User: The target is an HTH LytTR-type domain-containing protein from Bacteroidota.

Target sequence: MKKFNIFLPTKKGKFGTDLKHVLYFESLGDSDYMVLNNDEKIELLMDVDELEQMLWYHGFFRITKNYLINLESVQLIFPGNNPKIVLENGKEIFVPQNRRTELFKSLEVVYQMQETLC

Starting binder: QLIIIESAKEVQKILLKFLDKYGDSSSKKKKFKKAIKKLDPKASVADFLKKVARIIADSFNDDEWLDFMEKIVDKNPKAGFKYLLRLIERWLKQ

Here is the predicted structure of the unmutated complex.
Amino acid sequence: MKKFNIFLPTKKGKFGTDLKHVLYFESLGDSDYMVLNNDEKIELLMDVDELEQMLWYHGFFRITKNYLINLESVQLIFPGNNPKIVLENGKEIFVPQNRRTELFKSLEVVYQMQETLC
Amino acid sequence: QLIIIESAKEVQKILLKFLDKYGDSSSKKKKFKKAIKKLDPKASVADFLKKVARIIADSFNDDEWLDFMEKIVDKNPKAGFKYLLRLIERWLKQ
């Protein structure tokens, strides 16, 4: 992924980061969070629906209603009837059956754009 | 951590050594190791790795995952091998 800085609203002002450092966004109850590859978890004043639209062409995938993941942070997908992904920080997210085919196709595209998968 | 692969024979050797590292025998590990030993070490690296992926896919009954893995292996066999090693580790520790 090319360097791409984003600035997102938080209660403490705008938080700037390079998009390549973002592992996923998570919706938990009343708040939405950005999780970085250094395991920082930052509460946002935006929700995952807004983030999905903003990041549509930046390699993010809405895997569940609660998770918007950076496809480049996926280390592996387990096969089977209840497949799960594993992210760079070890986070595991189960893949709903209706999202499997699109997830595989989206990852294939992302990996075709990379020089290496690791 | 760098994996240099030039032949299916080397991949087979690395994989069998890797399986020995990750613990006590289970029937799942024993069956998987036996299947790996039967693979042709004179095949291309890509073809060898696709057969490894097939053995895993058959165990999970997941042809869609197999198709995905075969495309990964075709584009970059080294990356495909690293991916399979990570998956095998987690699979056999369960």
């Amino acid at each position: 992924m090319k360097k791409f800085n984003i600035f997102l609203p938080t209660k403490k002002g705008k938080f700037g980061t390079d998009l390549k450092h973002v592992l996923y966004f998570e919706s938990l109850g009343d708040s939405d969070y950005m999780v970085l590859n250094n395991d920082e978890k930052i509460e946002l004043l935006m929700d995952v629906d807004e983030l999905e639209q903003m990041l549509w062409y930046h390699g993010f995938f809405r895997i569940t209603k609660n998770y918007l993941i950076n496809l480049e942070s996926v280390q592996l997908i387990f096969p089977g009837n209840n497949p799960k992904i594993v992210l760079e920080n070890g986070k595991e997210i189960f893949v709903p059956q209706n999202r499997r085919t699109e997830l595989f196709k989206s990852l294939e595209v992302v990996y075709q754009m990379q020089e290496t998968l690791c | 951590q760098l994996i240099i692969i030039e032949s299916a024979k080397e991949v087979q050797k690395i994989l069998l050594k890797f399986l020995d590292k990750y613990g006590d025998s289970s029937s799942k590990k024993k069956k998987f190791k036996k299947a790996i030993k039967k693979l042709d070490p004179k095949a291309s690296v890509a073809d060898f790795l696709k057969k490894v992926a097939r053995i895993i896919a058959d165990s999970f009954n997941d042809d869609e995952w197999l198709d995905f893995m075969e495309k990964i292996v075709d584009k970059n066999p080294k990356a495909g091998f690293k991916y399979l090693l990570r998956l095998i580790e987690r699979w056999l520790k369960q």

All structures and binding changes here are computed predictions, not observations.

What does K71R+Y83L+R86N do to the binder?

Model: Binder Lys71 forms a salt bridge with target Glu108, Tyr83 touches target Leu76 and hydrogen-bonds to the Ile77 backbone, and Arg86 grazes target Gln75 and Leu76. The modelled interaction gets stronger, making this design the reference. Arg71 still touches Glu108, Leu83 meets target Tyr111, and Asn86 rests on Leu76 and bonds to the Gln75 backbone. These contacts may outweigh the lost bonds, though no replacement can be credited alone.

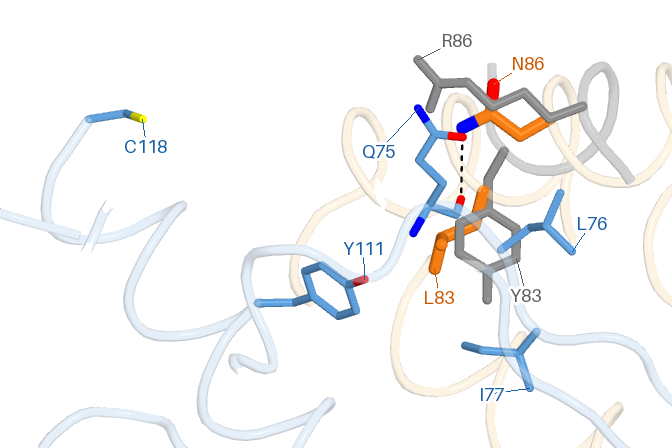
Y83L and R86N near target Gln75, Leu76, Ile77 and Tyr111, with old side chains gray, new ones orange and target residues blue. Only one of the repeated predictions is pictured each time, with dashes for its possible hydrogen bonds; a bond that most other predictions lack is treated as absent in the text.

User: What about D62E+F68R+L87I?

Model: Binder Asp62, in a loop, engages target Pro79, Gly80 and Arg100. Phe68 lies against target Ile77, Phe104 and Leu107, and Leu87 against target Phe78 and Pro79. The predicted effect is strongly negative, with no reliable placement of the binder. Burying arginine's charge in a hydrophobic patch is a plausible cause.

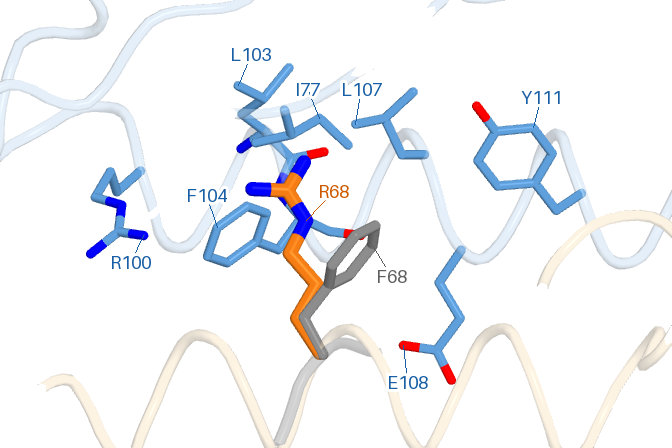
F68R overlaid on the reference pose, near target Ile77, Phe104 and Leu107.

User: And D62Q+A79I+R90Q?

Model: Binder Asp62 pairs with target Arg100, Ala79 touches target Tyr111, and Arg90 spans target Leu76, Phe78 and Val86 while pairing with Glu92. This design scores far below the reference. Ile79 keeps its contact, but the neutral glutamines lose both salt bridges, and several hydrogen bonds to the target backbone disappear, which probably accounts for much of the drop.

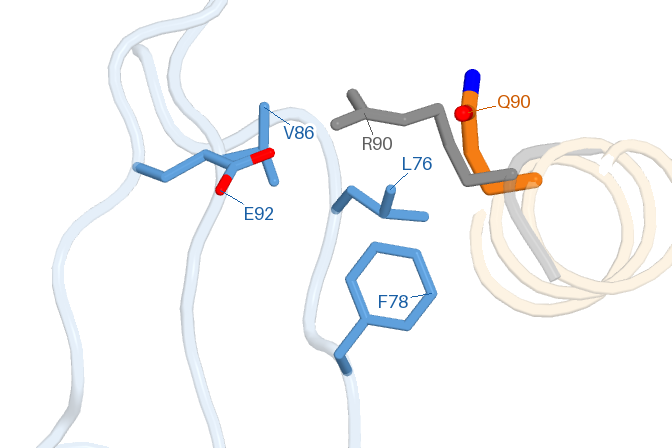
R90Q beside target Leu76, Phe78, Val86 and Glu92.

User: How does I72R fare?

Model: Binder Ile72 sits against target Glu108 and Tyr111. The modelled interaction is essentially unchanged, so the reference stays. Arg72 keeps the Tyr111 contact and pairs with target Glu115, but binder Leu83 and Asn76 lose interactions with Tyr111, perhaps cancelling the gain.

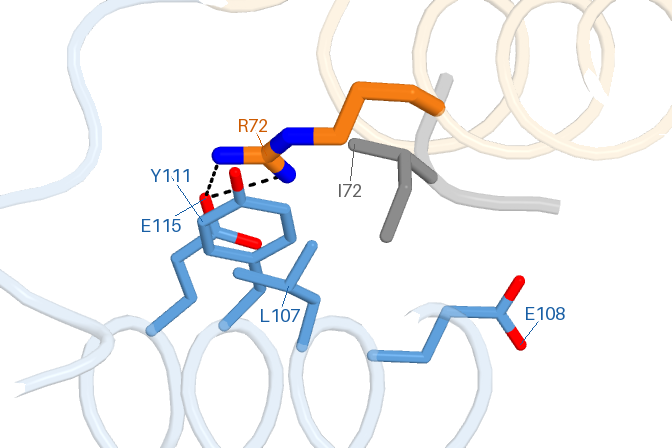
I72R among target Glu108, Tyr111 and Glu115.

User: What happens with K75F?

Model: Binder Lys75 touches target Gln112. The predicted effect is neutral, and lysine stays. Phe75 additionally reaches target Glu108 and Tyr111, suggesting that extra contact here is worth little.

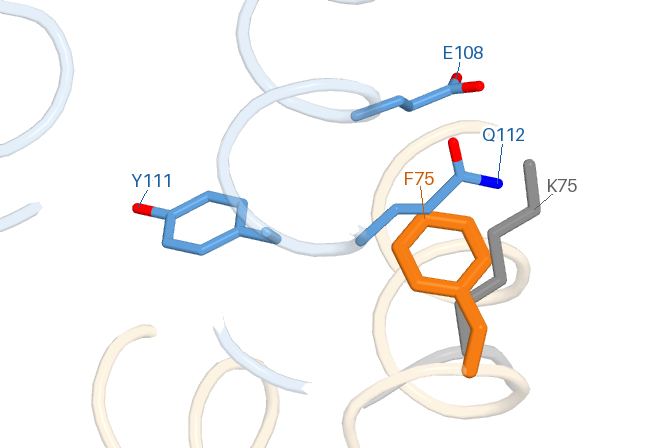
K75F with target Glu108, Tyr111 and Gln112.

User: And L83N?

Model: Binder Leu83 leans on target Tyr111. The replacement is expected to hurt. Asn83 hydrogen-bonds to that tyrosine, while binder Asn86 loses touch with target Leu76. A polar bond seems a poor substitute for nonpolar packing against the ring.

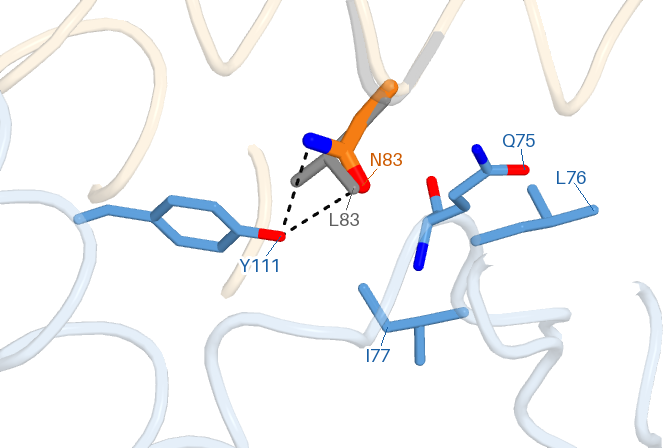
L83N near target Leu76, Ile77 and Tyr111.

User: What comes of D62H+W65F+L87M?

Model: Binder Asp62 pairs with target Arg100, Trp65 bonds to the target's Ile77 backbone and touches Pro79 and Phe104, and Leu87 meets target Phe78 and Pro79. By the model, this design is far less likely to bind, and no dependable complex emerges. Histidine lacks aspartate's negative charge and phenylalanine lacks tryptophan's ring NH, so two polar anchors are probably lost.

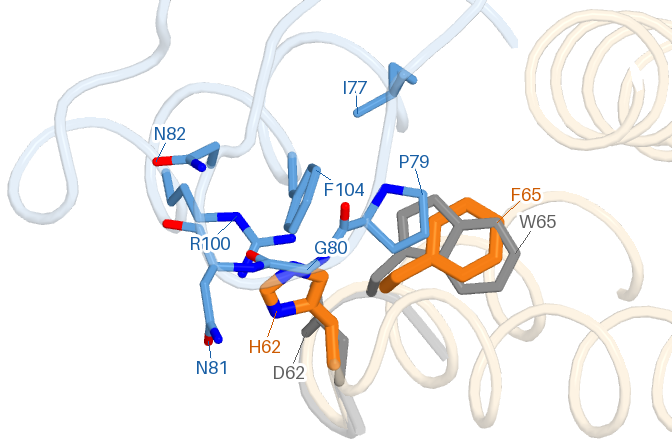
D62H and W65F superimposed on the reference pose, near target Ile77, Pro79, Arg100 and Phe104.

User: What does R71W do?

Model: Binder Arg71 lies along target Glu108. The modelled interaction gets weaker. Trp71 still touches Glu108, but binder Ile72 no longer does, and binder Asn76 loses its bond to the target's Tyr111 backbone. The bulky, uncharged ring may unsettle its neighbours.

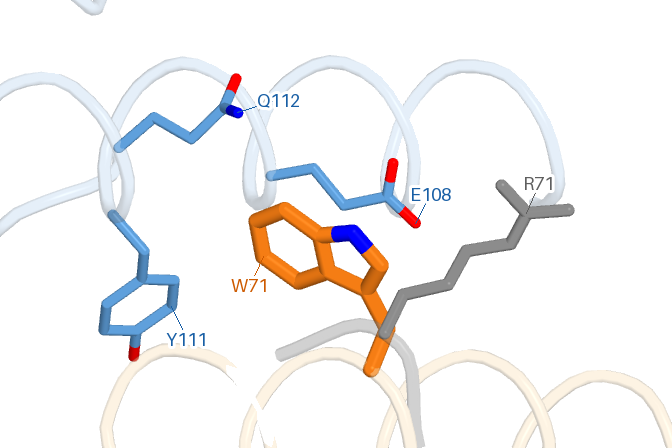
R71W beside target Glu108, Tyr111 and Gln112.

User: How about F60Y+E64D+F68R?

Model: Binder Phe60 covers target Pro79 and Gly80, Glu64 bonds with target Arg100 and Thr101, and Phe68 occupies the patch around target Phe104. The design scores far below the reference, and its placement is uncertain. Both designs containing F68R behave this way, which casts suspicion on the arginine without isolating it.

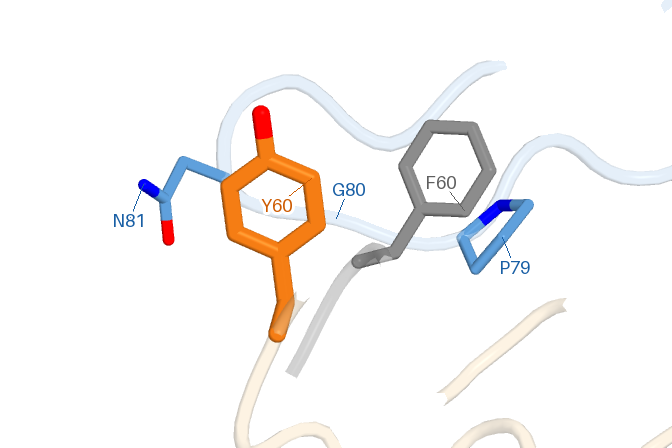
F60Y laid over the reference pose, by target Pro79, Gly80 and Asn81.

User: And I56F+F68H+L87F?

Model: Binder Ile56 only brushes target Pro79, Phe68 contacts target Ile77, Phe104 and Leu107, and Leu87 contacts target Phe78 and Pro79. The predicted effect is negative. Phe56 makes no lasting contact, while Phe87 and His68 keep the old partners and His68 adds a bond to target Glu108. The contacts do not explain the decline, though histidine may be too polar here.

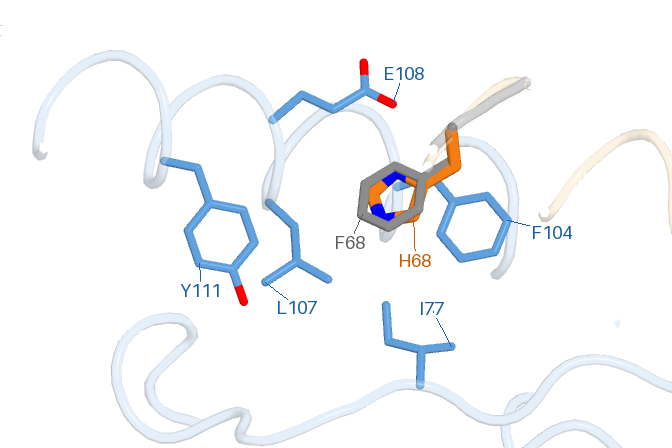
F68H among target Ile77, Phe104, Leu107 and Glu108.

User: What about E64R+L83R+R90M?

Model: Binder Glu64 and Arg90 form salt bridges with target Arg100 and Glu92, respectively, and Leu83 meets target Tyr111. The combination is expected to hurt badly, and yields no trustworthy pose. It presumably breaks both charge pairs while putting a charge on a nonpolar contact.

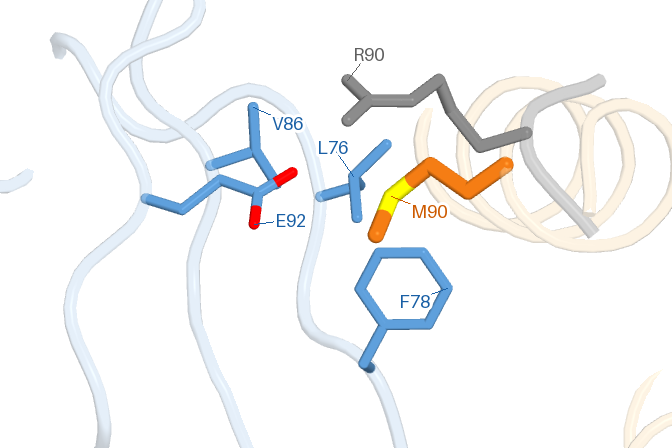
R90M overlaid on the reference pose, near target Leu76, Phe78, Val86 and Glu92.

User: How does I72M+N76D+L87F compare?

Model: Binder Ile72 touches target Glu108 and Tyr111, Asn76 bonds to the target's Tyr111 backbone beside Glu115, and Leu87 meets target Phe78 and Pro79. It scores below the reference. Phe87 keeps both partners, Met72 keeps only Tyr111, and Asp76 loses the hydrogen bond and sits near Glu115, where repulsion likely contributes.

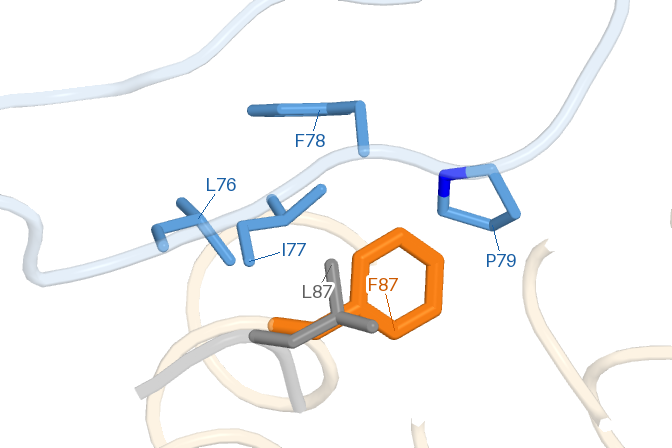
L87F beside target Leu76, Phe78 and Pro79.

User: And E64I+F68L+L83F?

Model: Binder Glu64 bonds with target Arg100 and Thr101, Phe68 reaches target Ile77, Phe104 and Leu107, and Leu83 touches target Tyr111. The modelled interaction gets much weaker. Ile64 makes neither polar bond, and Leu68 no longer reaches Ile77. Phe83 spreads onto target Val74, Gln75 and Leu76, apparently without compensating.

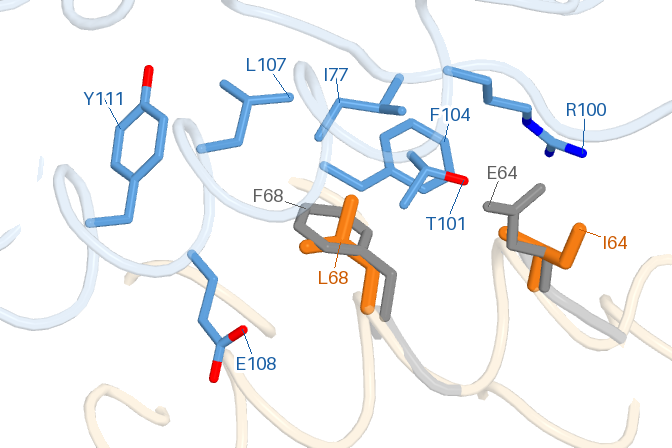
F68L and E64I near target Ile77, Arg100, Thr101 and Phe104.

User: What does E64R+R71K+L87Q do?

Model: Binder Glu64 pairs with target Arg100, Arg71 touches target Glu108, and Leu87 rests on target Phe78 and Pro79. Binding becomes much less likely, by the model. Lys71 gains a salt bridge to Glu108, but Arg64 faces the positive Arg100 and Gln87 leaves Phe78. Repulsion and lost packing probably dominate.

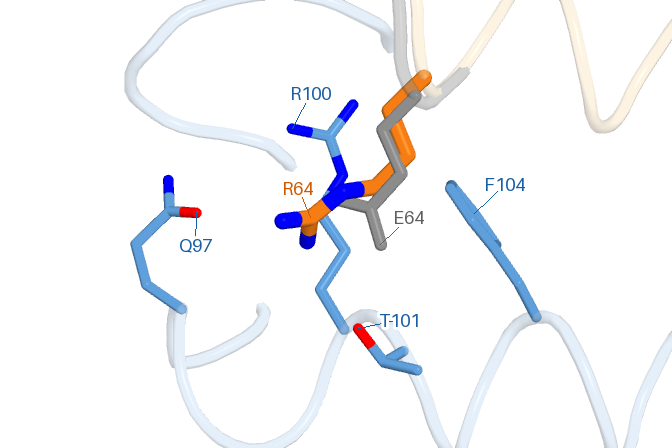
E64R with target Arg100, Thr101 and Phe104.

User: What about R90Y?

Model: Binder Arg90 crosses target Leu76, Phe78 and Val86 and pairs with Glu92. The predicted effect is positive, and this becomes the reference. Tyr90 keeps the packing and hydrogen-bonds to target Lys84 and Glu92, while binder Trp91 gains contact with Phe78. A ring tipped with a hydroxyl seems to suit these strands, where nonpolar residues adjoin both kinds of charge.

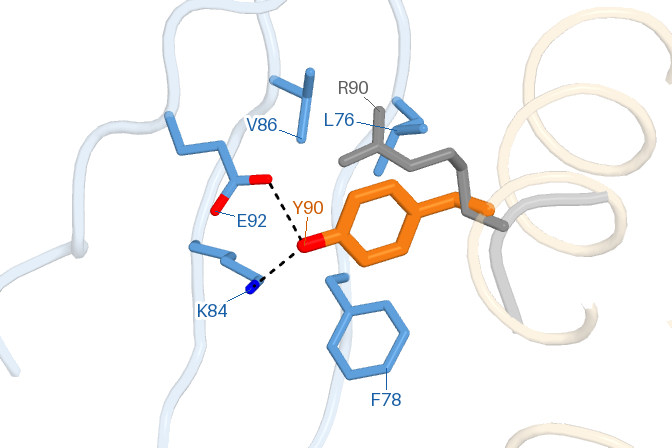
R90Y beside target Leu76, Phe78, Lys84, Val86 and Glu92.

User: And R71N+I72V+L83D?

Model: Binder Arg71 and Ile72 touch target Glu108, Ile72 and Leu83 touch target Tyr111, and Leu83 now also reaches target Ile77. The design scores far below the reference. None of the new residues holds a steady target contact, and binder Lys75 and Asn76 lose interactions too. Shorter side chains and a charge at position 83 may release this side of the interface.

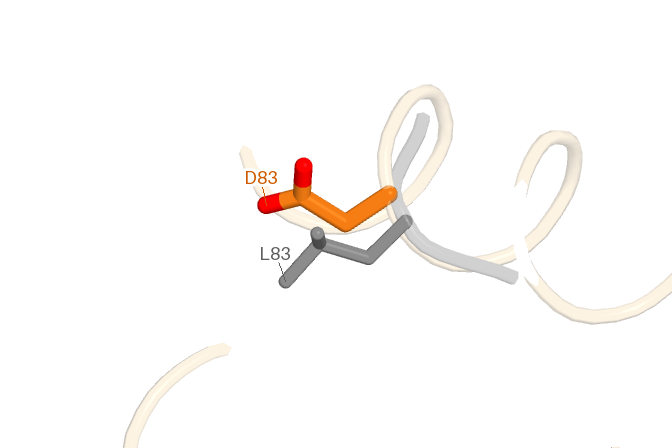
L83D with the old binder laid onto the new pose, and no target residue near enough to draw.

User: How does F18L+I72V+L87T fare?

Model: Binder Phe18 has no stable target contact, Ile72 touches target Glu108 and Tyr111, and Leu87 meets target Leu76, Phe78 and Pro79. These replacements are expected to help, and all three enter the reference. Leu18 stays off the target, Val72 keeps only Tyr111 and Thr87 only Phe78, while binder Trp65 gains packing against target Ile77. Smaller side chains might let the binder settle better, but the contacts give no clear explanation.

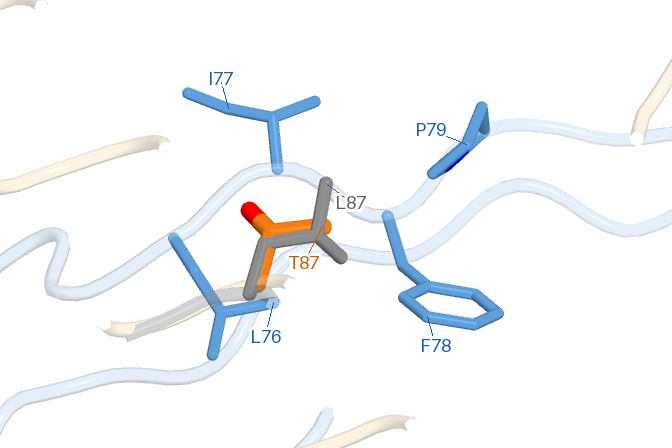
L87T near target Leu76, Ile77, Phe78 and Pro79.

User: What happens with K9A+K38G+K75R?

Model: Binder Lys9 and Lys38 make no persistent target contact, while Lys75 now pairs with target Glu108 and touches Gln112. The design scores about level with the reference, which stays. Arg75 trades the salt bridge for a hydrogen bond to Gln112, possibly an even exchange.

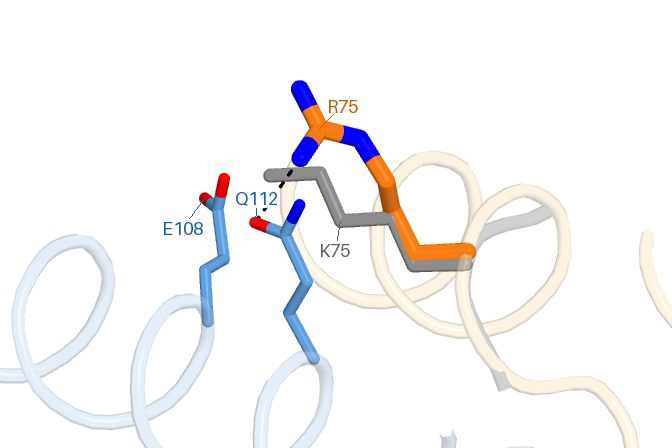
K75R with target Glu108 and Gln112.

User: And R71K+T87Q+Y90M?

Model: Binder Arg71 pairs with target Glu108, Thr87 touches target Phe78, and Tyr90 covers the target's strands, bonding to Lys84 and Glu92. The modelled interaction gets far weaker. Lys71 loses the salt bridge, Gln87 shifts to target Leu76 and Pro79, and Met90 retains only Leu76. Binder Phe60 and Trp91 also leave Phe78, so uncovering that ring is a likely part of the cost.

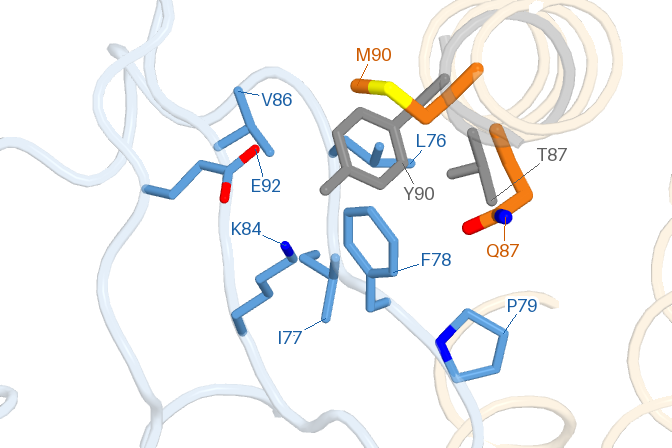
Y90M and T87Q among target Leu76, Phe78, Lys84 and Glu92.

User: Which design is best overall, and what does this target want from a binder?

Model: The best carries F18L+K71R+I72V+Y83L+R86N+L87T+R90Y, and its predicted interaction is far stronger than the starting binder's.

Its sequence is: QLIIIESAKEVQKILLKLLDKYGDSSSKKKKFKKAIKKLDPKASVADFLKKVARIIADSFNDDEWLDFMERVVDKNPKAGFKLLLNTIEYWLKQ

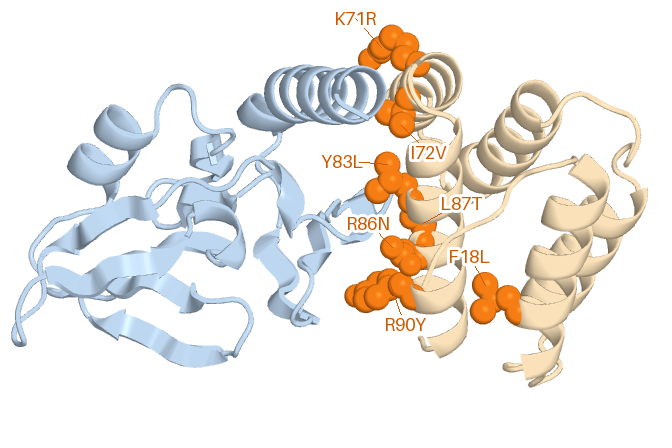
The whole final complex, with the target pale blue, the binder pale orange and side chains that differ from the start as orange spheres.

The predictions favor acidic binder residues, Asp62 and Glu64, around target Arg100, and aromatic Phe60, Trp65 and Phe68 over the target surface formed by Ile77, Pro79 and Phe104. That evidence comes from combined replacements, so their individual importance is uncertain.

Single replacements speak more directly. At binder position 90, tyrosine is preferred to arginine, likely because it both covers the strands and bonds to their charged residues. At 83, nonpolar leucine is preferred to asparagine against target Tyr111, and at 71, arginine to tryptophan beside target Glu108. The best design also uses binder Asn76 and Asn86 to bond to the target backbone, and a small Thr87 against target Phe78. Binder positions 72 and 75 tolerate some variety.

The predictions argue against charges at binder positions 68 and 83, like charges facing target Arg100 or Glu115, and replacements that uncover target Phe78.